# A minibinder for a lipocalin-like domain-containing protein

Target, a lipocalin-like domain-containing protein: MKKSIIFCALLVLFCSCSNDNIKAVTTDYQGKWELYQMSGNIPNGETTGAAMEWQEYYFFNTDGSFTKSRTRNGTKTEISGTYIITKIQEESFLELTYKTNSELIGSCYGNNKEELTILPNSVLSSSWKNCDGPGLEYKKTN

Starting binder: MSKYVERALEKLDKALKELDKEPDIEIVKERLPIIVERILAEIIREYPEITNSEVKKVRVQMKREARKWLKKRLERQ

Predicted starting complex, target first:
């Protein structure tokens, strides 16, 4: 039993190094990301600020959880889930997994997942526009 | 249409015909993104000359086609 505890302690030290790396990665995106620009499927231009059809933000936590909040017509709705960072070739993404279905989820596959492309200058861009959704761009505000 | 997109959509069509046999729509929705990313990985391996720009185009076109197929499938429910 004590020898197994020592072996588990060594594994915990290795896992602690991995945990520190995971926290460092999620800390890079920790905070509030506000929707600052919407675009549509037709050439009616981009909207910003109060002109946008709704207001919205993500809040990403260091433990890998997040919330999404949308205010539309004076009503605030919040949903939550977990996120990871994924990479395809040279592009990086936040892959969001929600706990429940919601109209707030911009999914190409009709599932509880969302994808945000990580762009330069602290911008996240929803991939929903790739399939029939609106263009949604988010900027880090805190 | 690029040859990479054409090849990817050919693979996707075959995979969607098999996926259509699955009666549980929630399983279909879970498998669909996995199929798209698997095909993308196959394209990258088959065409080592493919550029990152072309990879993005292939992925976007497959997601668009998968979404159209899913909408048609949901209309049959």
């Amino acid at each position: 039993m004590k020898k197994s505890i020592i072996f588990c302690a060594l594994l915990v030290l290795f896992c602690s190094c991995s945990n520190d790396n995971i926290k460092a990665v999620t800390t890079d995106y920790q905070g509030k990301w506000e929707l600052y620009q919407m675009s549509g499927n037709i050439p009616n231009g981009e909207t910003t600020g109060a002109a946008m059809e709704w207001q919205e933000y993500y809040f990403f936590n260091t433990d890998g959880s997040f919330t999404k909040s949308r205010t539309r017509n004076g009503t605030k709705t919040e949903i939550s889930g977990t996120y990871i960072i994924t990479k395809i070739q040279e592009e990086s993404f936040l892959e969001l997994t929600y706990k429940t279905n919601s109209e707030l989820i911009g999914s190409c596959y009709g599932n509880n997942k969302e994808e945000l492309t990580i762009l330069p200058n602290s911008v996240l861009s929803s991939s929903w526009k790739n399939c029939d959704g609106p263009g949604l761009e988010y900027k880090k505000t805190n | 249409m690029s040859k990479y997109v054409e090849r990817a959509l050919e693979k996707l069509d075959k995979a969607l015909k098999e996926l259509d046999k699955e009666p549980d729509i929630e399983i279909v929705k879970e498998r669909l993104p996995i199929i798209v990313e698997r095909i993308l990985a196959e394209i990258i391996r088959e065409y080592p000359e493919i550029t990152n720009s072309e990879v993005k185009k292939v992925r976007v076109q497959m997601k668009r086609e998968a979404r159209k197929w899913l909408k048609k499938r949901l209309e049959r429910q």

Every structure and every effect on binding described here is computed, not measured.

## Along binder helix 3

Q: Arg59 of the starting binder, our first reference, rests against target Ile88 and forms a salt bridge with target Glu115. Is p.Arg59Gly likely to be harmful to binding?

A: Yes, likely very harmful, so the reference stands. No dependable bound structure emerges. Glycine offers neither charge nor packing surface and tends to loosen helices; any of these could explain the loss.

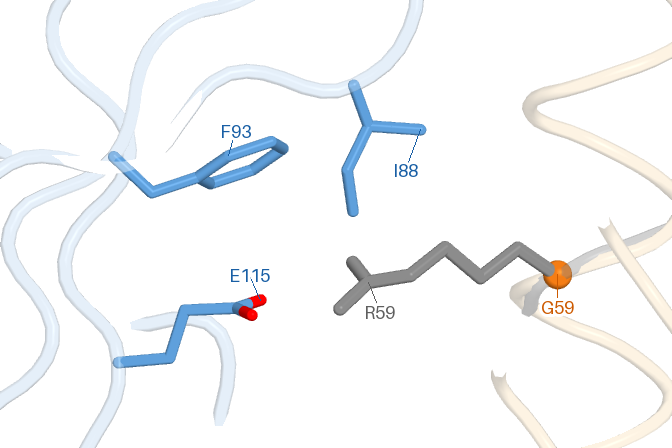
The p.Arg59Gly swap overlaid on the reference pose near target Ile88, Phe93 and Glu115, with the old side chain gray, the new orange and target residues blue. Only one of the repeated predictions is pictured each time, with dashes for its possible hydrogen bonds; only those that persist from model to model count as bonds in the text.

Q: Binder Asn52 lies against target loop residue Glu90 and hydrogen-bonds to it. Is binding impaired by p.Asn52Ile?

A: Yes, severely impaired in the prediction, and the swap is dropped. The binder finds no convincing placement. A branched, oily side chain probably makes a poor neighbour for this acidic loop.

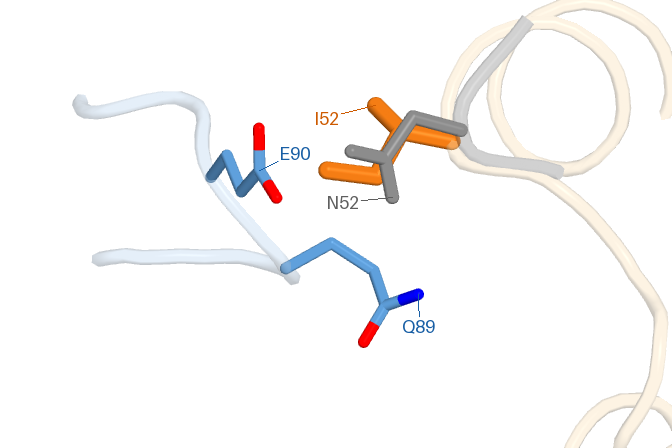
The p.Asn52Ile swap overlaid on the reference pose near target Gln89 and Glu90.

Q: Binder Arg64 only grazes target Asn130. Is binding diminished in the p.Arg64Met design?

A: No; predicted binding is enhanced, and this becomes the reference. Met64 brushes target Asn130 and Cys131, too lightly to explain much. Perhaps a flexible, uncharged chain suits a spot where arginine has no salt bridge to the target.

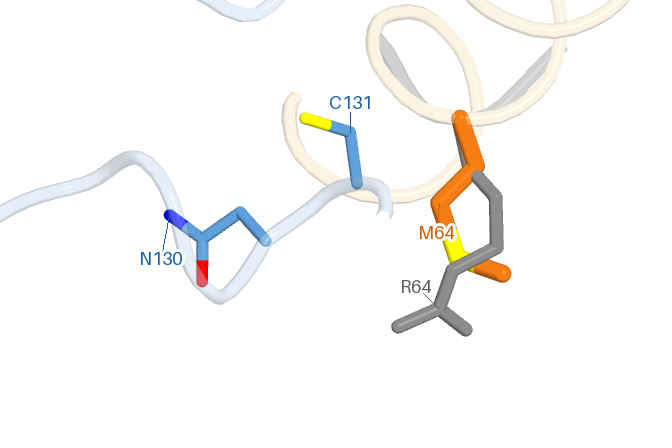
The p.Arg64Met swap beside target Asn130 and Cys131.

Q: Starting from that light contact with target Asn130 and Cys131, is p.Met64His an upgrade?

A: No, a steep predicted downgrade, so Met64 stays. The modelled complex becomes unreliable. Arginine and methionine can both bend along their length, whereas histidine holds a rigid ring near the backbone, where it may not fit.

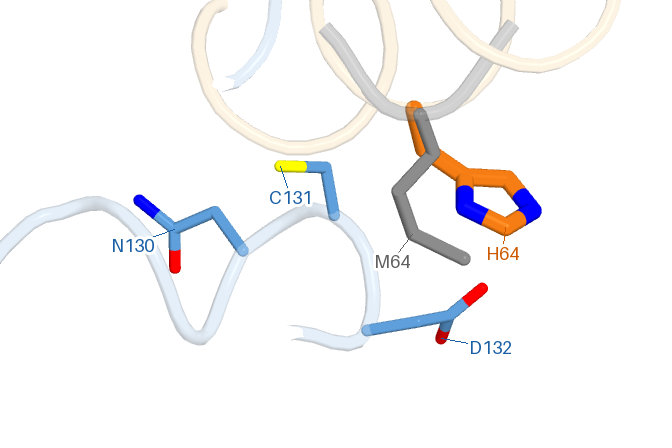
The p.Met64His swap near target Asn130, Cys131 and Asp132.

Q: Binder Arg67 lies against target Cys108, Cys131 and Asp132, forming a salt bridge with the last. What is the call on p.Arg67Ile: keep, cut, or indifferent?

A: Cut; predicted binding worsens sharply. Ile67 touches target Cys108 and Tyr109 but has no charge for Asp132. Binder Lys29 also leaves target Gly110, and binder Val36 leaves target Tyr109. Arginine's reach and polar tip seem to help seat the wider interface.

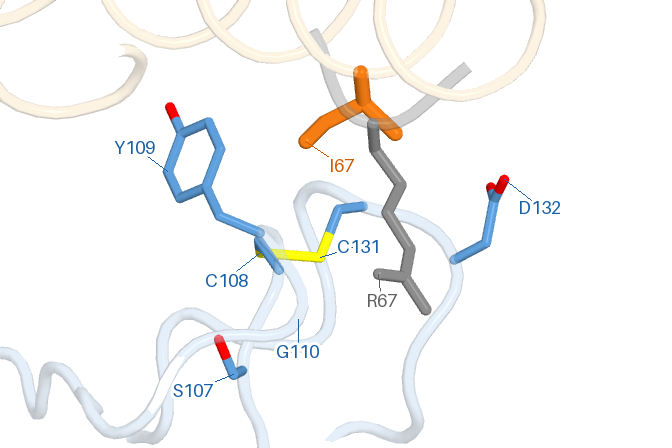
The p.Arg67Ile swap among target Cys108, Tyr109, Cys131 and Asp132.

Q: Binder Val55 nestles against target Gln89. Is p.Val55Leu likely to be harmful to binding?

A: Yes, likely harmful, and valine stays. Leu55 still meets target Gln89, so the contacts leave the decline unexplained. The longer side chain may be awkward in a space that valine already fills.

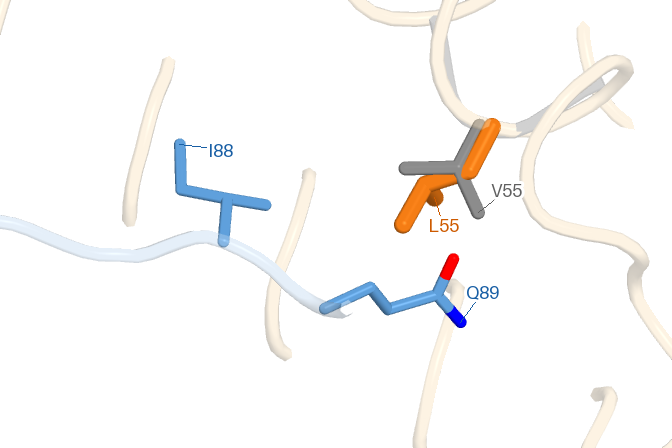
The p.Val55Leu swap beside target Ile88 and Gln89.

## The face of binder helix 2

Q: Binder Leu40 makes only glancing contact with Ile88, on a target strand. Is binding impaired by p.Leu40Val?

A: Yes, heavily impaired as modelled, so leucine is retained. No trustworthy pose remains. So faint a contact hardly accounts for this, but valine is shorter and less comfortable in helices, and may disturb the binder's own packing.

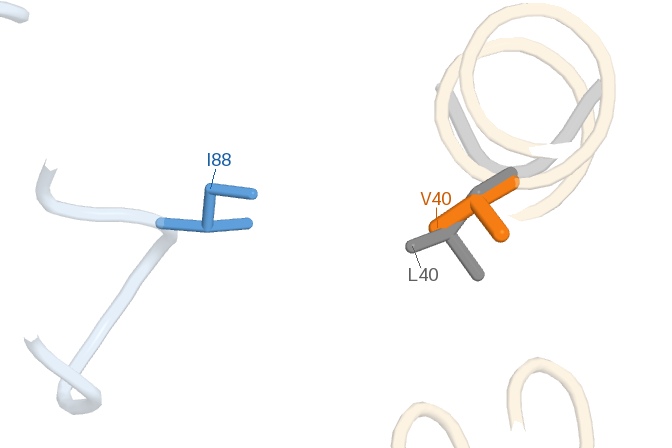
The p.Leu40Val swap near target Ile88.

Q: Binder Glu37 also just skims target Ile88. Is binding diminished in the p.Glu37Tyr design?

A: Yes, predicted binding is greatly diminished, and we discard the swap. The binder has no clear docking position. The old contact does not tell us why; the lost negative charge may matter, quite apart from the added bulk.

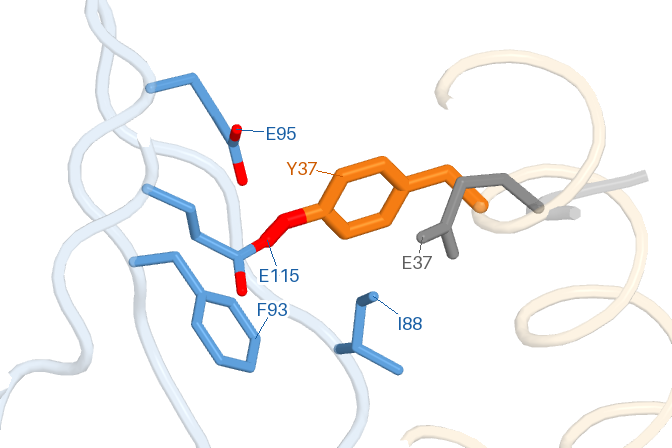
The p.Glu37Tyr swap near target Ile88, Phe93, Glu95 and Glu115.

Q: Binder Leu32 leans on Tyr109, in a target loop. Is p.Leu32Ile an upgrade?

A: No, a major predicted downgrade, and the reference holds. The complex cannot be modelled with confidence. Isoleucine has the same atoms as leucine but branches nearer the backbone, which suggests that shape matters here beyond hydrophobicity.

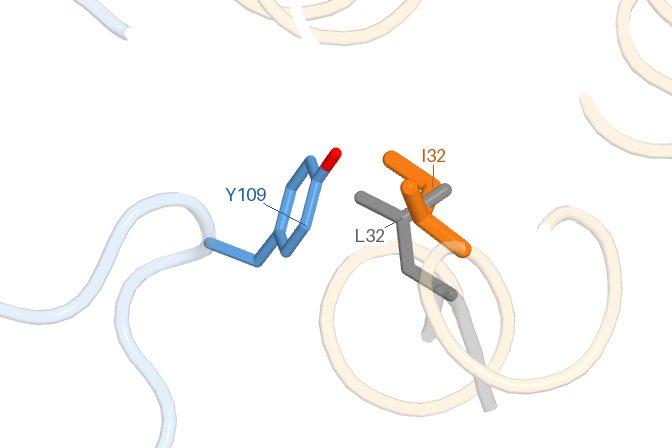
The p.Leu32Ile swap beside target Tyr109.

Q: Next door, binder Pro33 also rests on target Tyr109. Keep, cut, or indifferent on p.Pro33His?

A: Keep; predicted binding improves, giving us a new reference. His33 preserves the contact with target Tyr109, reaches target Lys113 and hydrogen-bonds to target Asn111. Its ring can both pack and make polar bonds, which plausibly suits this mixed aromatic and polar patch.

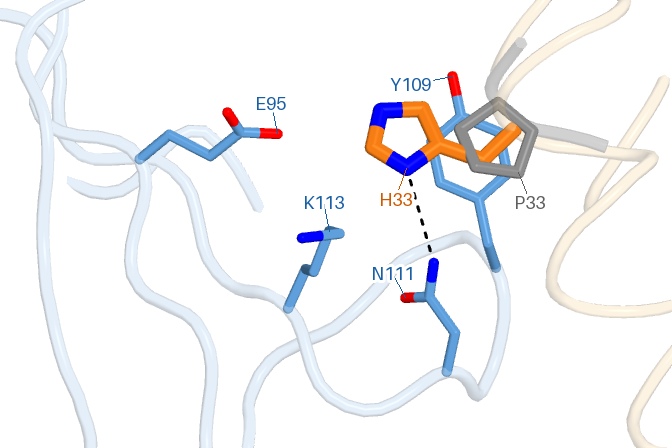
The p.Pro33His swap among target Glu95, Tyr109, Asn111 and Lys113.

Q: Binder Leu32 still sits against the ring of target Tyr109. Is p.Leu32Phe likely to be harmful to binding?

A: Yes, likely very harmful, so Leu32 remains. No credible binding arrangement appears. With both an isomer and a larger aromatic faring badly, the space seems closely matched to leucine.

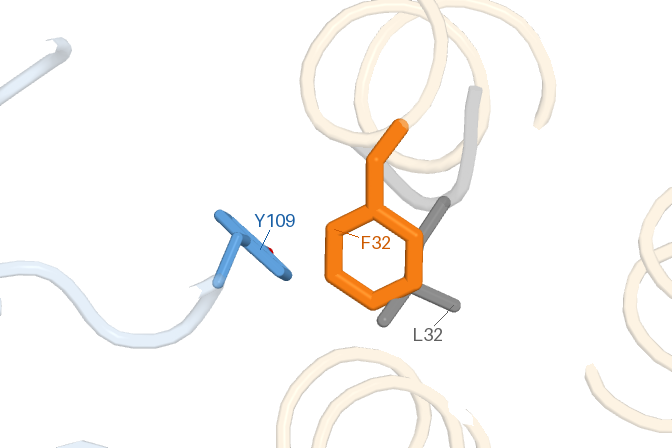
The p.Leu32Phe swap beside target Tyr109.

Q: In the current reference, binder Glu37 lightly touches target Ile88 and Tyr109. Is binding impaired by p.Glu37Gln?

A: Yes, the prediction is far poorer, and the swap is set aside. The pose becomes uncertain. Glutamine is nearly the same size as glutamate but neutral, which points to the charge, although no salt bridge to the target is seen.

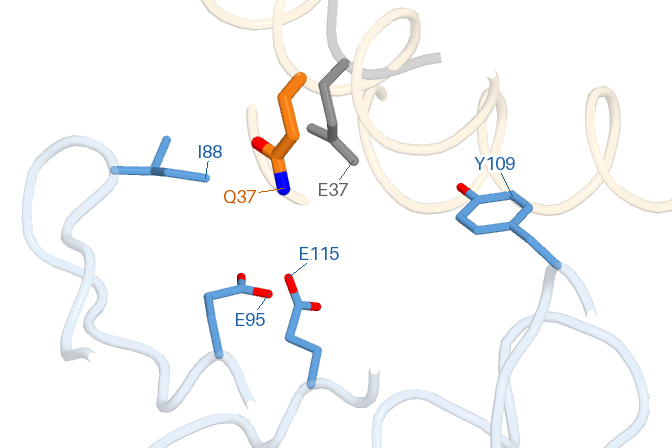
The p.Glu37Gln swap near target Ile88, Glu95, Tyr109 and Glu115.

Q: Binder Glu37, with the same faint contacts to target Ile88 and Tyr109, now gives way to something small. Is binding diminished in the p.Glu37Ser design?

A: Yes, strongly diminished by prediction, so glutamate stays. Ser37 has no consistent target contact. Binder Arg59 gains contact with target Phe93, but binder His33 loses its hydrogen bond to target Asn111, and binder Arg67 no longer packs against target Asp132. Large, similar and small replacements all remove the charge, so glutamate may act indirectly, perhaps by positioning the binder's own basic side chains.

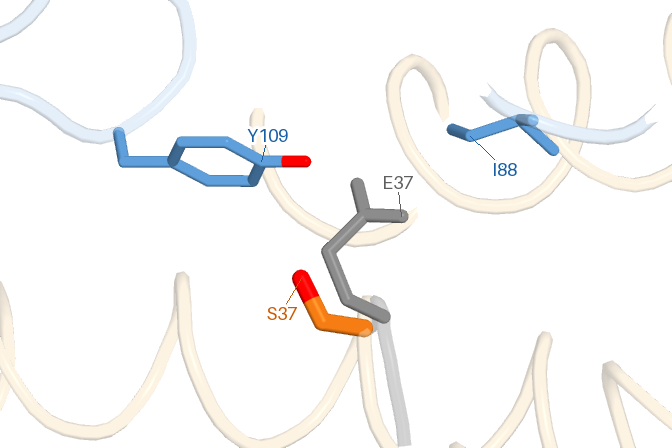
The p.Glu37Ser swap near target Ile88 and Tyr109.

## Polar contacts across both helices

Q: Binder Lys63, on helix 3, lies against target Tyr109 and forms a salt bridge with target Glu115. Is p.Lys63Arg an upgrade?

A: Yes, a predicted upgrade, and it becomes the reference. Arg63 keeps the salt bridge and packs against target Asn130 in place of Tyr109. Its longer reach and broad, flat tip probably let it serve both partners at once.

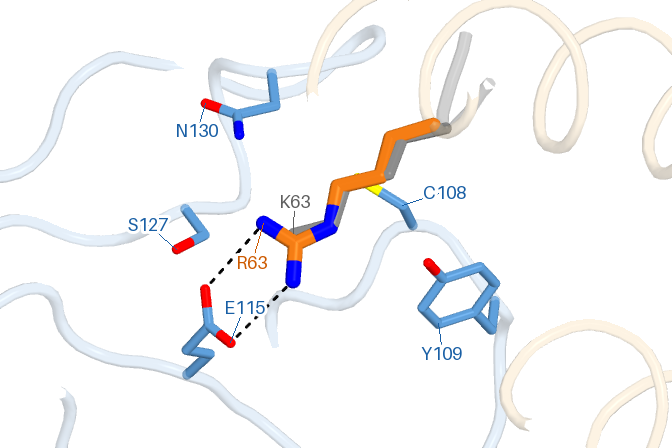
The p.Lys63Arg swap among target Tyr109, Glu115, Ser127 and Asn130.

Q: Further along that helix, binder Lys71 pairs its charge with target Asp132. What is the call on p.Lys71Met: keep, cut, or indifferent?

A: Cut; modelled binding worsens greatly. Met71 makes no lasting contact with the target, and binder Arg63 slips off target Asn130. Methionine resembles lysine in length but lacks its charge, so the salt bridge is probably what counts.

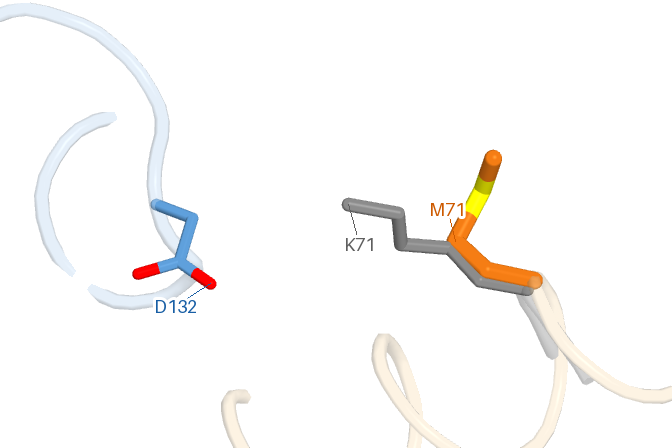
The p.Lys71Met swap near target Asp132.

Q: Binder His33 touches target Tyr109 and Lys113 and hydrogen-bonds to target Asn111. With Arg63 now present, is the reversion p.His33Pro likely to be harmful to binding?

A: Yes, likely very harmful, and histidine stays. Pro33 meets only target Tyr109. Binder Glu30 also loses a hydrogen bond to target Asn111, and binder Arg63 loses contact with target Asn130. Histidine appears to support a network extending beyond its own contacts.

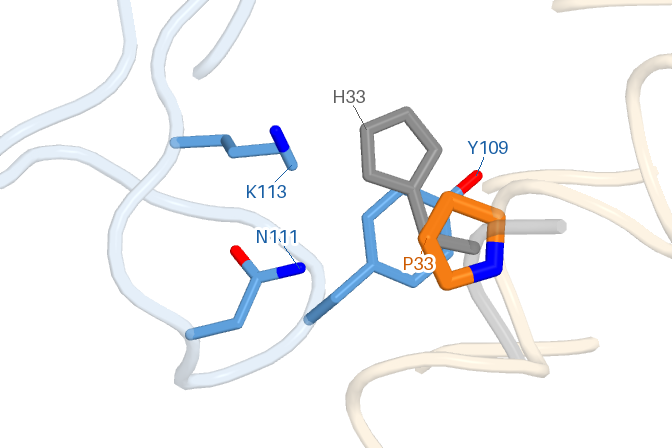
The p.His33Pro swap beside target Tyr109, Asn111 and Lys113.

Q: Binder Asn52 now rests on target Glu90 without the earlier hydrogen bond. Is binding impaired by p.Asn52Ser?

A: No, predicted binding is about preserved, though without a gain the reference keeps Asn52. Ser52 only brushes target Gln89 and Glu90. Set beside the isoleucine result, this suggests that being small and polar matters more here than any particular bond.

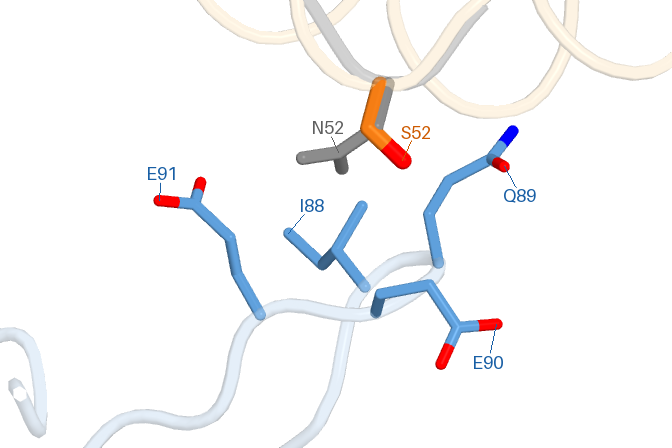
The p.Asn52Ser swap near target Ile88, Gln89, Glu90 and Glu91.

Q: Binder Lys56 lies along target Glu91 and forms a salt bridge with it. Is binding diminished in the p.Lys56Ile design?

A: Yes, drastically diminished in the prediction, so lysine is retained. No reliable complex forms in the model. Isoleucine presumably leaves the target's carboxylate facing a hydrophobic group with no charge to complement it.

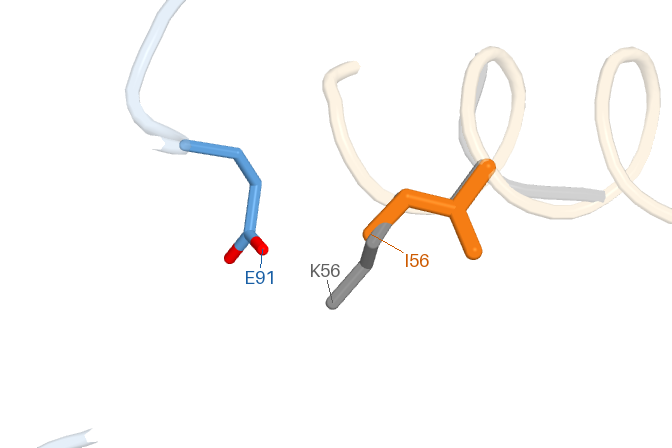
The p.Lys56Ile swap overlaid on the reference pose near target Glu91.

Q: Binder Arg67 contacts target Cys108, Cys131 and Asp132, with a hydrogen bond to the Cys108 backbone and a salt bridge to Asp132. Is p.Arg67Lys an upgrade?

A: No, a large predicted downgrade, and arginine stays. Lys67 settles on target Cys131 and hydrogen-bonds to its backbone, while binder Met64 packs more closely against that cysteine. However, both binder positions 67 and 71 lose their salt bridges to target Asp132, and binder Glu30 loses its bond to target Asn111. Charge alone seems insufficient: arginine's forked tip can link two target loops in a way that neither lysine nor isoleucine reproduces.

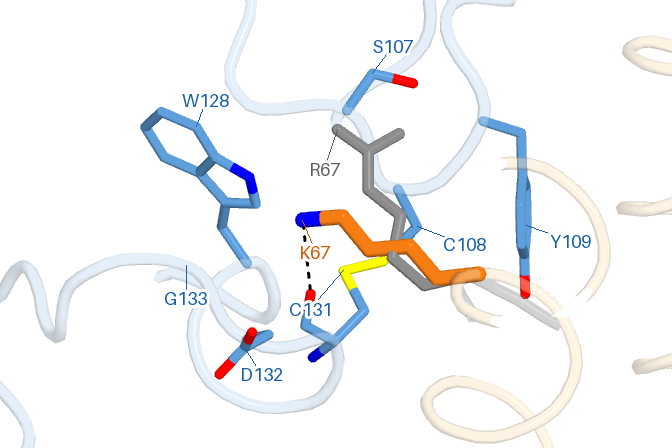
The p.Arg67Lys swap among target Cys108, Tyr109, Cys131 and Asp132.

## What this target wants

The best design carries p.Pro33His, p.Lys63Arg and p.Arg64Met. Its predicted binding is far better than the starting binder's, and its interface is modelled with confidence.

Final binder: MSKYVERALEKLDKALKELDKEPDIEIVKERLHIIVERILAEIIREYPEITNSEVKKVRVQMRMEARKWLKKRLERQ

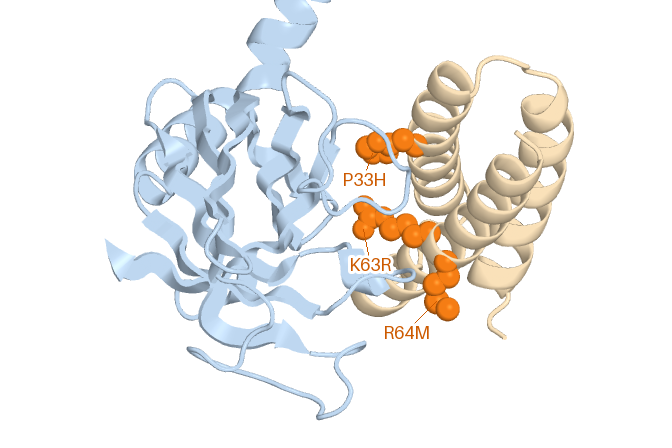
The final complex, with the target pale blue, the binder pale orange and side chains that differ from the start as orange spheres.

The predictions favor a row of positive charges on binder helix 3 facing the target's acids: Lys56 for Glu91, Arg59 and Arg63 for Glu115, and Arg67 and Lys71 for Asp132. Arginine does better than lysine at both 63 and 67. On the same helix, they favor a small polar residue at 52, compact valine at 55 and flexible methionine at 64.

On binder helix 2, they favor Leu32 against target Tyr109, Leu40 against target Ile88, and His33, which combines packing on the tyrosine with a hydrogen bond to target Asn111. Binder Glu37 is worth keeping despite its slight contact with the target.

They argue against removing the salt-bridging charges, neutralizing position 37, reshaping either leucine, or placing isoleucine at 52, histidine at 64 or proline at 33. Even a conservative swap, or one at a residue that hardly meets the target, can carry a large predicted cost.